Shaping a Minibinder Against NusB

The starting design is an 87-residue minibinder that lays its second and third helices, and the loop between them, against NusB, a bacterial transcription antitermination factor. Every structure and effect described here comes from computational prediction rather than measurement.

Target sequence: MMKKSPSSKARRSAARLMAVQAVYQMFMNGHDSKSIVEEYLQHRSGMDVEGEEMIKPDPDLFQTLTNGVAQHRAELEKIIKAARAGREDEQKAKTELLLGAVLFCGAYELKFHQDIDFPIIISDYLEVSKAFYDGKEPALVNAVLDKVRQAVRA

Starting binder sequence: SEEDRERVERLRAEFRAAAEEFKEAVRSGSPDESEAKRRYVDSALDLDQAEYEAAKRESGGSDDPPPGVGVGPLLEAAAWLFSRRQQ

Structure prediction before any mutation:
Amino acid sequence: MMKKSPSSKARRSAARLMAVQAVYQMFMNGHDSKSIVEEYLQHRSGMDVEGEEMIKPDPDLFQTLTNGVAQHRAELEKIIKAARAGREDEQKAKTELLLGAVLFCGAYELKFHQDIDFPIIISDYLEVSKAFYDGKEPALVNAVLDKVRQAVRA
Amino acid sequence: SEEDRERVERLRAEFRAAAEEFKEAVRSGSPDESEAKRRYVDSALDLDQAEYEAAKRESGGSDDPPPGVGVGPLLEAAAWLFSRRQQ
Repeated sequence: MMKKSPSSKARRSAARLMAVQAVYQMFMNGHDSKSIVEEYLQHRSGMDVEGEEMIKPDPDLFQTLTNGVAQHRAELEKIIKAARAGREDEQKAKTELLLGAVLFCGAYELKFHQDIDFPIIISDYLEVSKAFYDGKEPALVNAVLDKVRQAVRA
Repeated sequence: SEEDRERVERLRAEFRAAAEEFKEAVRSGSPDESEAKRRYVDSALDLDQAEYEAAKRESGGSDDPPPGVGVGPLLEAAAWLFSRRQQ
């Protein structure tokens, strides 16, 4: 049986989701990004979840995002902090780490993937946040990333 | 420790129950779907933290646990949640 291959857009969106998870892990436990990338590529590429085949993430984008956030963490943190000023909400600590991972990956792409139109980047990270949350969190992600876009793509 | 093991097992049971409740809410079109989703994600995060803390205490607190400890539940939840939004 010949299965339809996932589109490159779908594989890039899956890579963004996987990178957010890898960055979350890096923030939570402090392990270096190279070790995390190797573990994910060995164990999560093409993995089934409850009998469903998952879209295989674009491995180059996944590696670029995870290592790039690690390499530029301090710079991205400053950009995000400035963009988030006045938008601090009370959040569960681990929710802040997960939302932080989304924001770092999004900010990285807005700054360093300037050949990709910013609506594409922001839309994908909004969808990642909506996968996890239906409340105020996606709106926060959207607002903060738009401020980051204004700062780094002006 | 025995306390860490009991806490992890309790949270693992809660995570499995929250996963089932959310998936059932989706299948049935329940108005509780958003709240069930929040409970599912929160339970994954709580279990991640508990597994990480238990592993760290077992090492005496001097070394970080191996890569992958404390992120399995979130990885599972994220794969399921995201695949639904891509369909």

The binder's Val41, Leu45, Leu74 and Leu81 cover a largely aromatic target patch made of Tyr24, Ala131, Phe132 and Tyr133. Around it, binder Lys37, Arg38 and Arg85 pair with target Asp134, Glu137 and Glu127, while binder Asp46 pairs with target Lys92 and Lys94. Every swap is in the binder, and each mutant is built on and compared with the running best, initially this design.

Q: Could Lys23→His + Pro66→Phe + Ala78→Pro give the binder a tighter hold on the target?

A: No, a far looser hold is predicted. Lys23 in helix 1 had paired with target Glu50, Pro66 in the loop had grazed target His31, and Ala78 had rested against target Gln21 and Phe132. The mutant has no reliable pose to inspect. Proline may disrupt helix 3, though the other swaps could contribute.

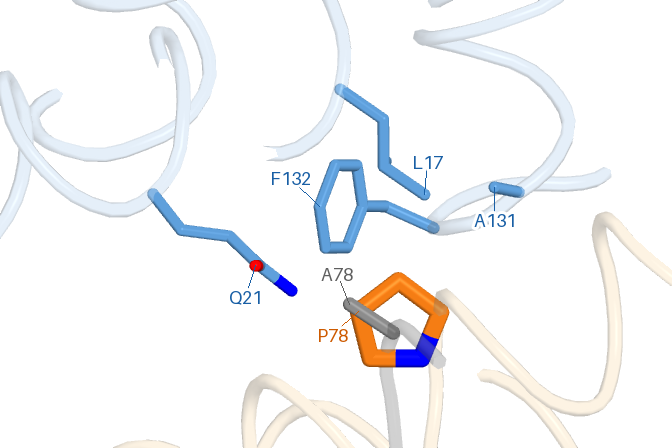
Ala78→Pro near target Gln21 and Phe132, with the old side chain gray, the new one orange and target residues blue. Throughout, dashed lines are the polar contacts of just the one model drawn; the description keeps to bonds found in a majority of the models.

Q: Briefly: Glu76→Ala + Phe82→Thr and binding?

A: The pair is predicted to impair it. In helix 3, Ala76 finds target Glu50 where glutamate had no steady partner. Phe82 had covered target Ser13 and Leu17, but the small, polar threonine only brushes Leu17. Lost nonpolar contact is a plausible cost.

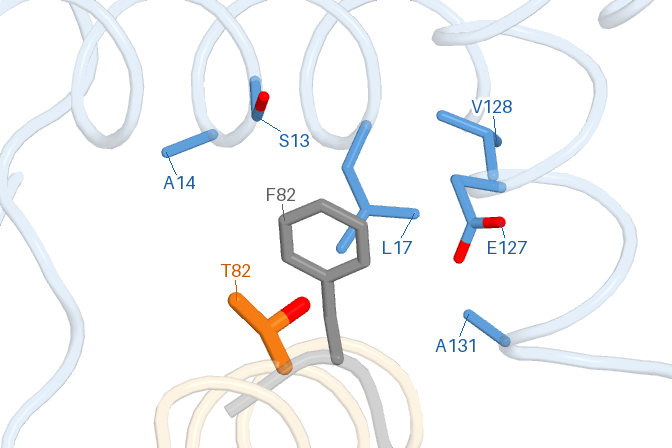
Phe82→Thr near target Ser13 and Leu17.

Q: Does Val71→Trp + Phe82→Ile improve binding, or is it a liability?

A: It's a predicted liability. The bulky loop tryptophan leaves valine's partner, target Gln25, for target Arg44, Ser45, Met47 and Met54. Ile82 keeps target Leu17 and adds Ala131. The binder shifts and loses a backbone hydrogen bond to target His31, suggesting that the extra bulk disturbs the fit.

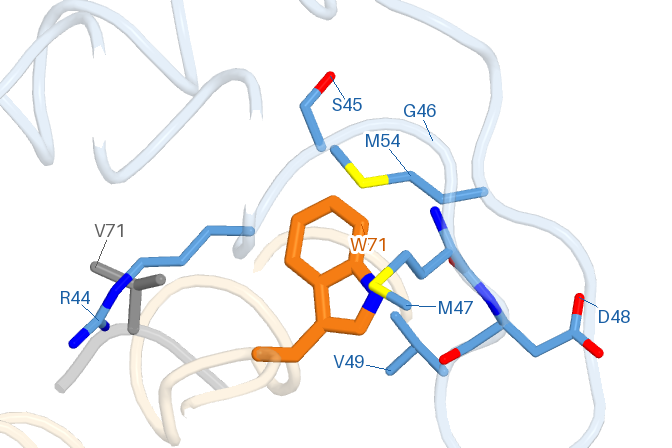
Val71→Trp near target Arg44, Met47 and Met54, with the old binder laid onto the new pose.

Q: Any binding penalty from Asp46→Trp + Leu74→Ser?

A: Yes, a computed penalty. In helix 2, Trp46 gives up the salt bridges to target Lys92 and Lys94 and finds no lasting replacement. In helix 3, Ser74 hydrogen-bonds to target Gln21 but abandons leucine's contact with the target's Tyr24 and Phe132 rings. Either loss could be responsible.

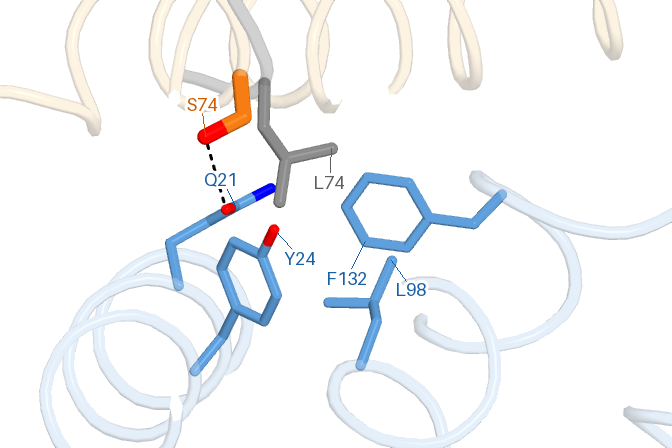
Leu74→Ser near target Gln21, Tyr24 and Phe132.

Q: Would you kindly tell me whether Leu45→Glu + Pro67→Thr binds more tightly or more loosely than the running best?

A: Far more loosely, by prediction. Leu45 in helix 2 had leaned on target Tyr24 and Lys94, and Pro67 in the loop on target His31. No dependable pose emerges, so the cause is uncertain, but burying a charge in place of leucine is usually costly.

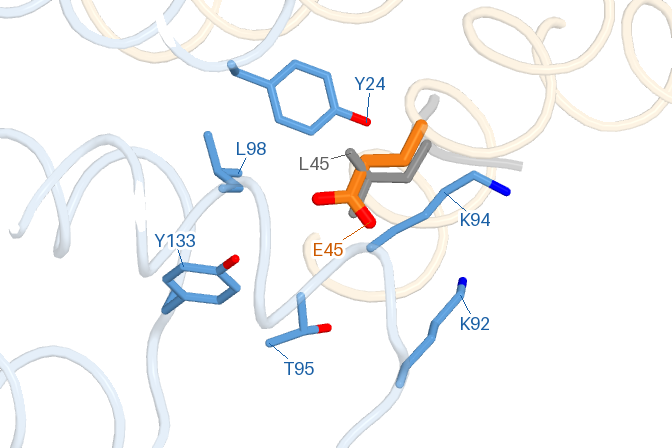
Leu45→Glu near target Tyr24 and Lys94.

Q: How would you rate Phe82→Val as a modification to binding?

A: Neutral, most likely, by the computation, so Phe82 stays. Valine gives up target Ser13, keeps Leu17 and adds Met54. A small nonpolar side chain apparently suffices here, so losing the ring alone probably does not explain the earlier threonine and isoleucine mutants.

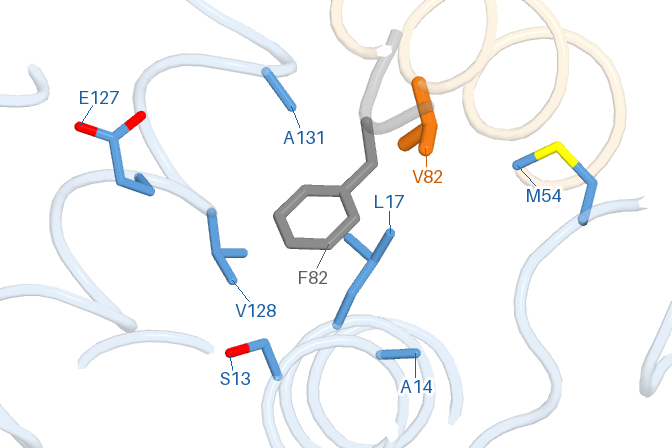
Phe82→Val near target Ser13, Leu17 and Met54.

Q: Could Arg38→Val tighten the binder's hold?

A: No, the modelled hold is looser. Arginine reached from helix 2 to form a salt bridge with target Glu137, whereas the short, uncharged valine has no consistent partner. Binder Gln49 also slips off target Lys94. This lone swap shows that position 38 matters, probably through its charge pair.

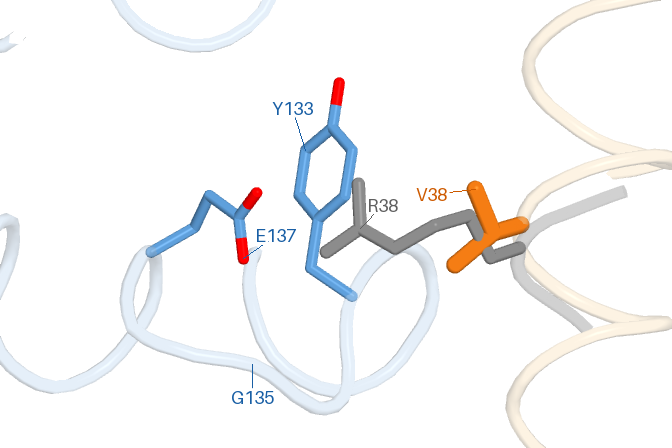
Arg38→Val near target Tyr133 and Glu137.

Q: Briefly: Asp46→Val + Val69→Ala + Arg85→Glu and binding?

A: Together they impair it in the prediction. Val46 touches target Lys94 but cannot form aspartate's salt bridges. Glu85 in helix 3 sets a negative charge beside target Glu127, arginine's former partner. In the loop, position 69 goes from grazing target Asn29 to making a backbone hydrogen bond with it, apparently too little compensation.

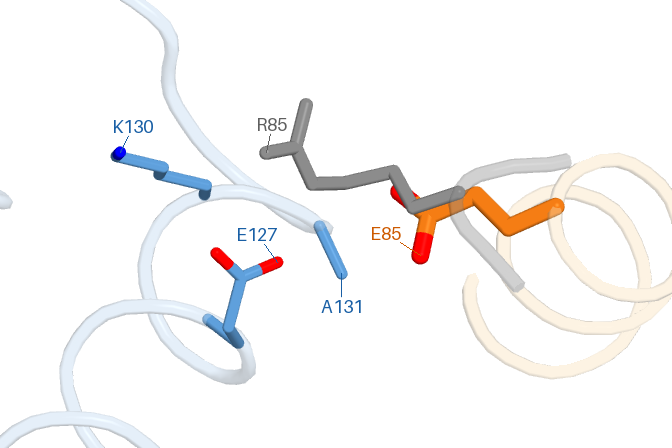
Arg85→Glu near target Glu127, Lys130 and Ala131.

Q: Does Arg38→Met + Asp42→Leu + Glu76→Ser help binding, or is it a liability?

A: It's expected to be a liability. Met38 lies against target Tyr133 without the bridge to Glu137. Leu42 in helix 2 settles on target Thr95, which aspartate only skimmed, and Ser76 picks up target Val49. The pose shifts, and binder Val41 loses target Tyr133. The result again fits a need for positive charge at position 38.

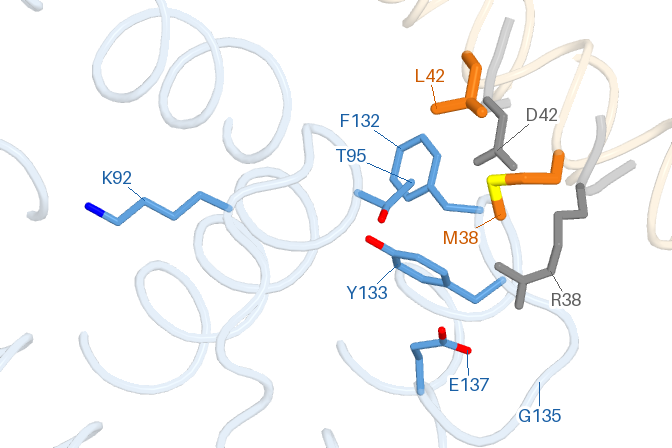
Arg38→Met + Asp42→Leu near target Thr95, Tyr133 and Glu137.

Q: Any binding penalty from Pro65→Val + Leu75→Gln + Ala78→Ser?

A: None; it's a predicted bonus, and this mutant becomes the running best. Leu75 in helix 3 had simply rested against target Tyr40 and Arg44. Glutamine hydrogen-bonds to both the backbone and side chain of target Arg44 and touches Met47. Val65 keeps the loop's backbone bond to target His31 and adds packing there, while Ser78 keeps alanine's neighbours. Glutamine's polar tip is a plausible source of the gain, though the swaps are not separated.

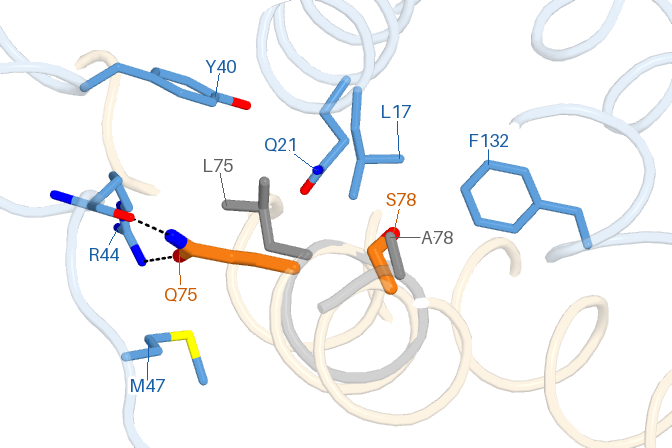
Leu75→Gln + Ala78→Ser near target Gln21, Arg44, Met47 and Phe132.

Q: Would you tell me whether Leu45→Ile + Tyr52→Met + Leu81→Val binds more tightly or more loosely than the running best?

A: Much more loosely, unfortunately, in the prediction. Ile45 leaves target Tyr24 and Lys94 for Leu98. Met52 in helix 2 touches target Met28 and Asn29 but lacks tyrosine's hydrogen bond to the Asn29 backbone. Val81 in helix 3 keeps target Ala131 but loses Phe132. Shape seems to matter on the aromatic patch, beyond being hydrophobic.

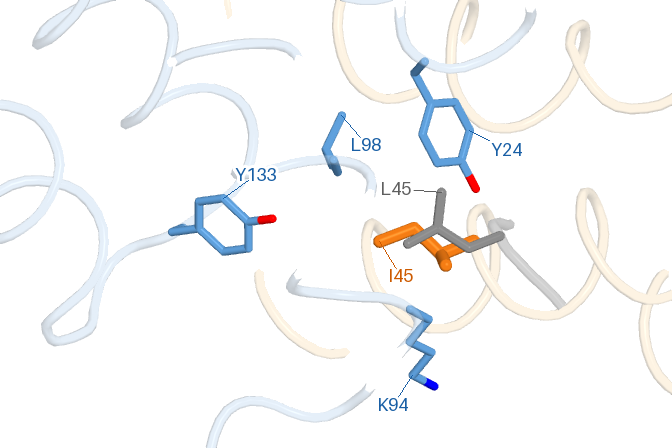
Leu45→Ile near target Tyr24, Lys94 and Leu98.

Q: How would you rate Trp80→Leu for binding?

A: Beneficial, most likely, as modelled, and it joins the running best. Tryptophan in helix 3 had lain against target Val49 and Glu50. Leucine has no steady contact, although binder Ala79 now reaches target Val49. The contacts do not clearly explain the gain; perhaps less bulk lets the helix settle.

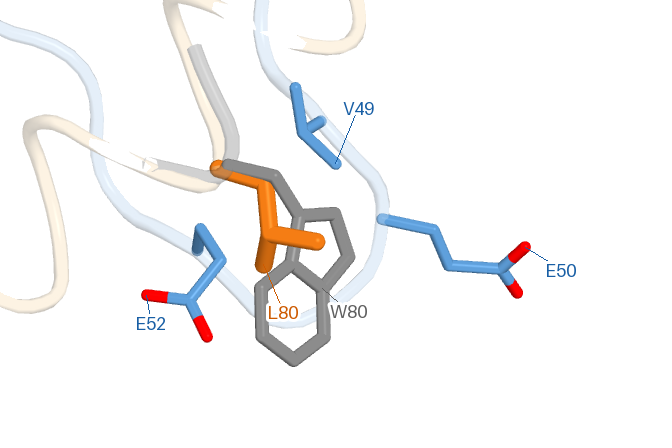
Trp80→Leu near target Val49 and Glu50.

Q: Could Leu80→Met + Leu81→Phe + Gln86→Met give a tighter hold?

A: No, a much looser hold is expected. At the end of helix 3, Met80 skims target Val49 and Glu50, and Met86 meets target Ala10 and Ile55, where glutamine only grazed Ile55. Phe81, despite its size, loses target Phe132, and binder Lys37 loses its bond to the target's Ala131 backbone. Those central losses may outweigh the gains at the edge.

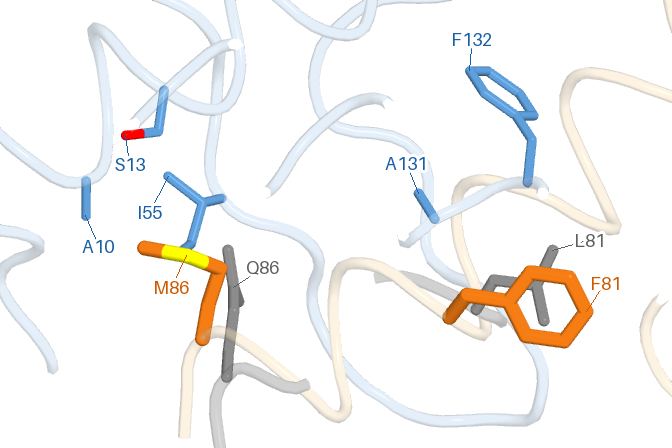
Leu81→Phe + Gln86→Met near target Ala10, Ile55, Ala131 and Phe132.

Q: Briefly: Arg38→Phe + Pro67→Asn + Gln75→Leu and binding?

A: They are predicted to impair it severely. Phe38 keeps target Tyr133 but forfeits the bridge to Glu137. Asn67 replaces proline's packing with hydrogen bonds to target His31 and Ser35. Leu75 turns to target Gln21 and Tyr40, dropping glutamine's bonds to Arg44, and the binder's loop lets go of that arginine too. The new bonds seem a poor trade for two polar anchors.

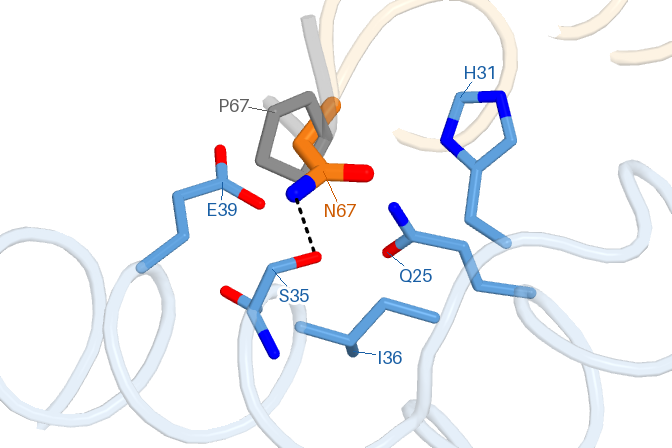
Pro67→Asn near target His31, Ser35 and Glu39.

Q: Does Asp42→Glu + Glu76→Pro improve binding, or is it a liability?

A: It's a large liability in the computation. Asp42 forms a salt bridge with target Lys92 in the running best, and the longer glutamate scarcely reaches a contact with it despite the same charge. Pro76 touches target Met47 and Val49, where glutamate only brushed Val49, but may distort helix 3.

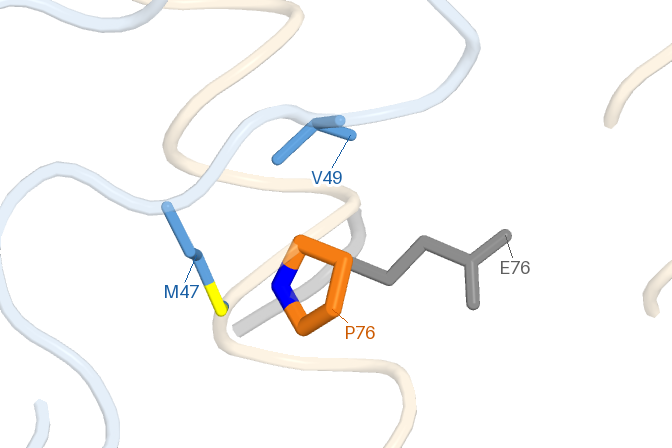
Glu76→Pro near target Met47 and Val49.

Q: Any binding penalty from Gln75→Trp + Leu81→Ile?

A: Yes, a heavy predicted penalty. Trp75 spreads across target Met18, Gln21, Arg44 and Met47, with a backbone bond to Gln21, but loses the hydrogen bonds to Arg44. Ile81 misses target Phe132, as valine and phenylalanine did, and binder Lys37 again loses the target's Ala131 backbone. Broader contact apparently cannot replace these specific ones.

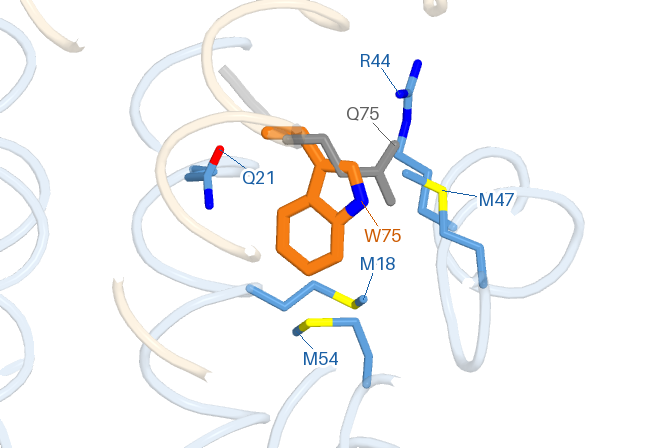
Gln75→Trp near target Met18, Gln21, Arg44 and Met47.

Q: Would you be so kind as to say whether Gln49→Glu + Pro73→Ala binds more tightly or more loosely than the running best?

A: More tightly, according to the prediction, so both swaps carry forward. In helix 2, Glu49 turns glutamine's hydrogen bond with target Lys94 into a salt bridge and also touches target Met28. Position 73 has no regular target partner before or after, though alanine may steady helix 3. Either swap could contribute.

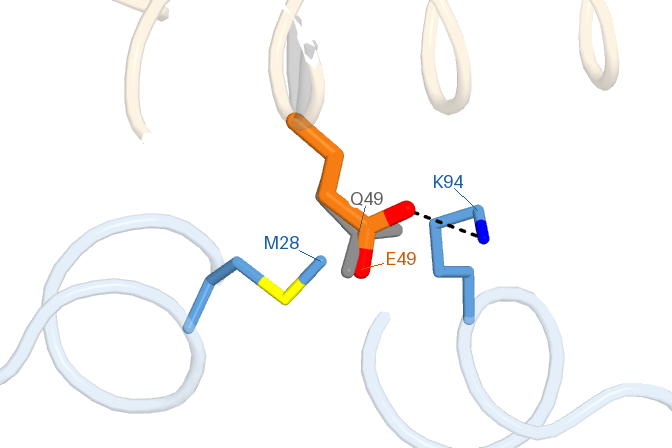
Gln49→Glu near target Met28 and Lys94.

Q: How would you rate Tyr52→Trp + Pro67→Arg + Ser78→Leu for binding?

A: Very harmful, most likely, as modelled. Trp52 stays beside target Asn29 but loses the bond to its backbone. Arg67 leaves target Glu39, hydrogen-bonds to Ser35 and pairs with Glu38, while binder Gly68 loses its bond to target Arg44. Leu78 keeps target Gln21 and Phe132 but loses Leu17. Three larger side chains may crowd a close fit.

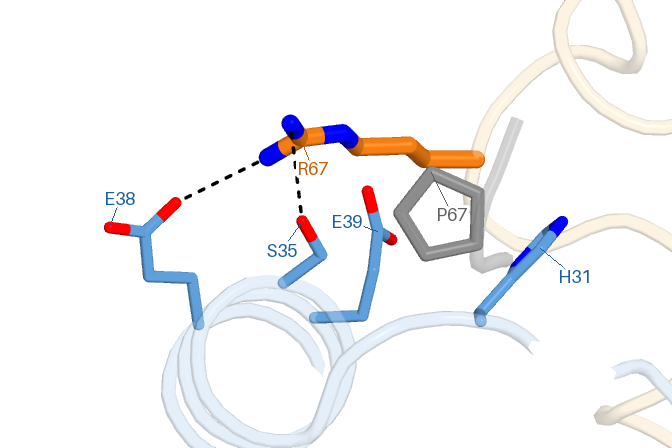
Pro67→Arg near target Ser35, Glu38 and Glu39.

The best design overall carries Gln49→Glu + Pro65→Val + Pro73→Ala + Leu75→Gln + Ala78→Ser + Trp80→Leu. It is predicted to bind far better than the starting design, with a confidently modelled interface.

Final binder sequence: SEEDRERVERLRAEFRAAAEEFKEAVRSGSPDESEAKRRYVDSALDLDEAEYEAAKRESGGSDDVPPGVGVGALQEASALLFSRRQQ

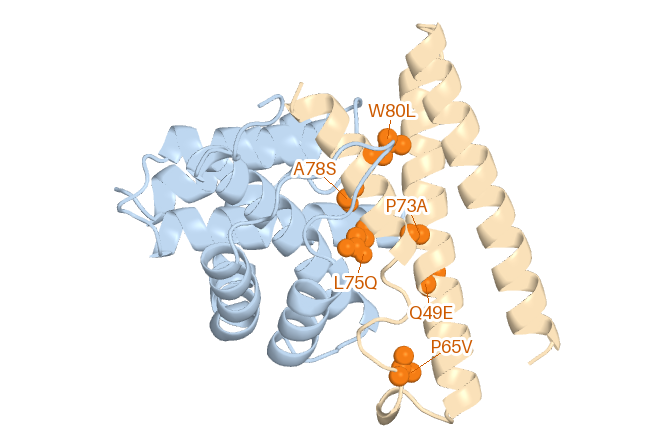
The final complex, with the target pale blue, the binder pale orange and the side chains that differ from the start as orange spheres.

So what does NusB want from a binder? The predictions favor closely fitted nonpolar side chains over the target's Tyr24, Phe132 and Tyr133: valine at binder position 41 and leucines at 45, 74 and 81. They favor a small residue at 78 and leucine over tryptophan at 80, and accept phenylalanine or valine at 82 against target Leu17.

Around that patch, they favor matched charges: binder Lys37, Arg38 and Arg85 facing target Asp134, Glu137 and Glu127, and binder Asp42, Asp46 and Glu49 facing target Lys92 and Lys94. Hydrogen bonds from binder Gln75 to target Arg44, and from binder Tyr52 to the target's Asn29 backbone, complete the set.

The predictions discourage new prolines in the middle of helix 3, a charge at 45, an acid at 85, and trading salt bridges or hydrogen bonds for bulk. Only the preferences at 38, 80 and 82 rest on single swaps; the others are inferred from combined swaps and modelled contacts.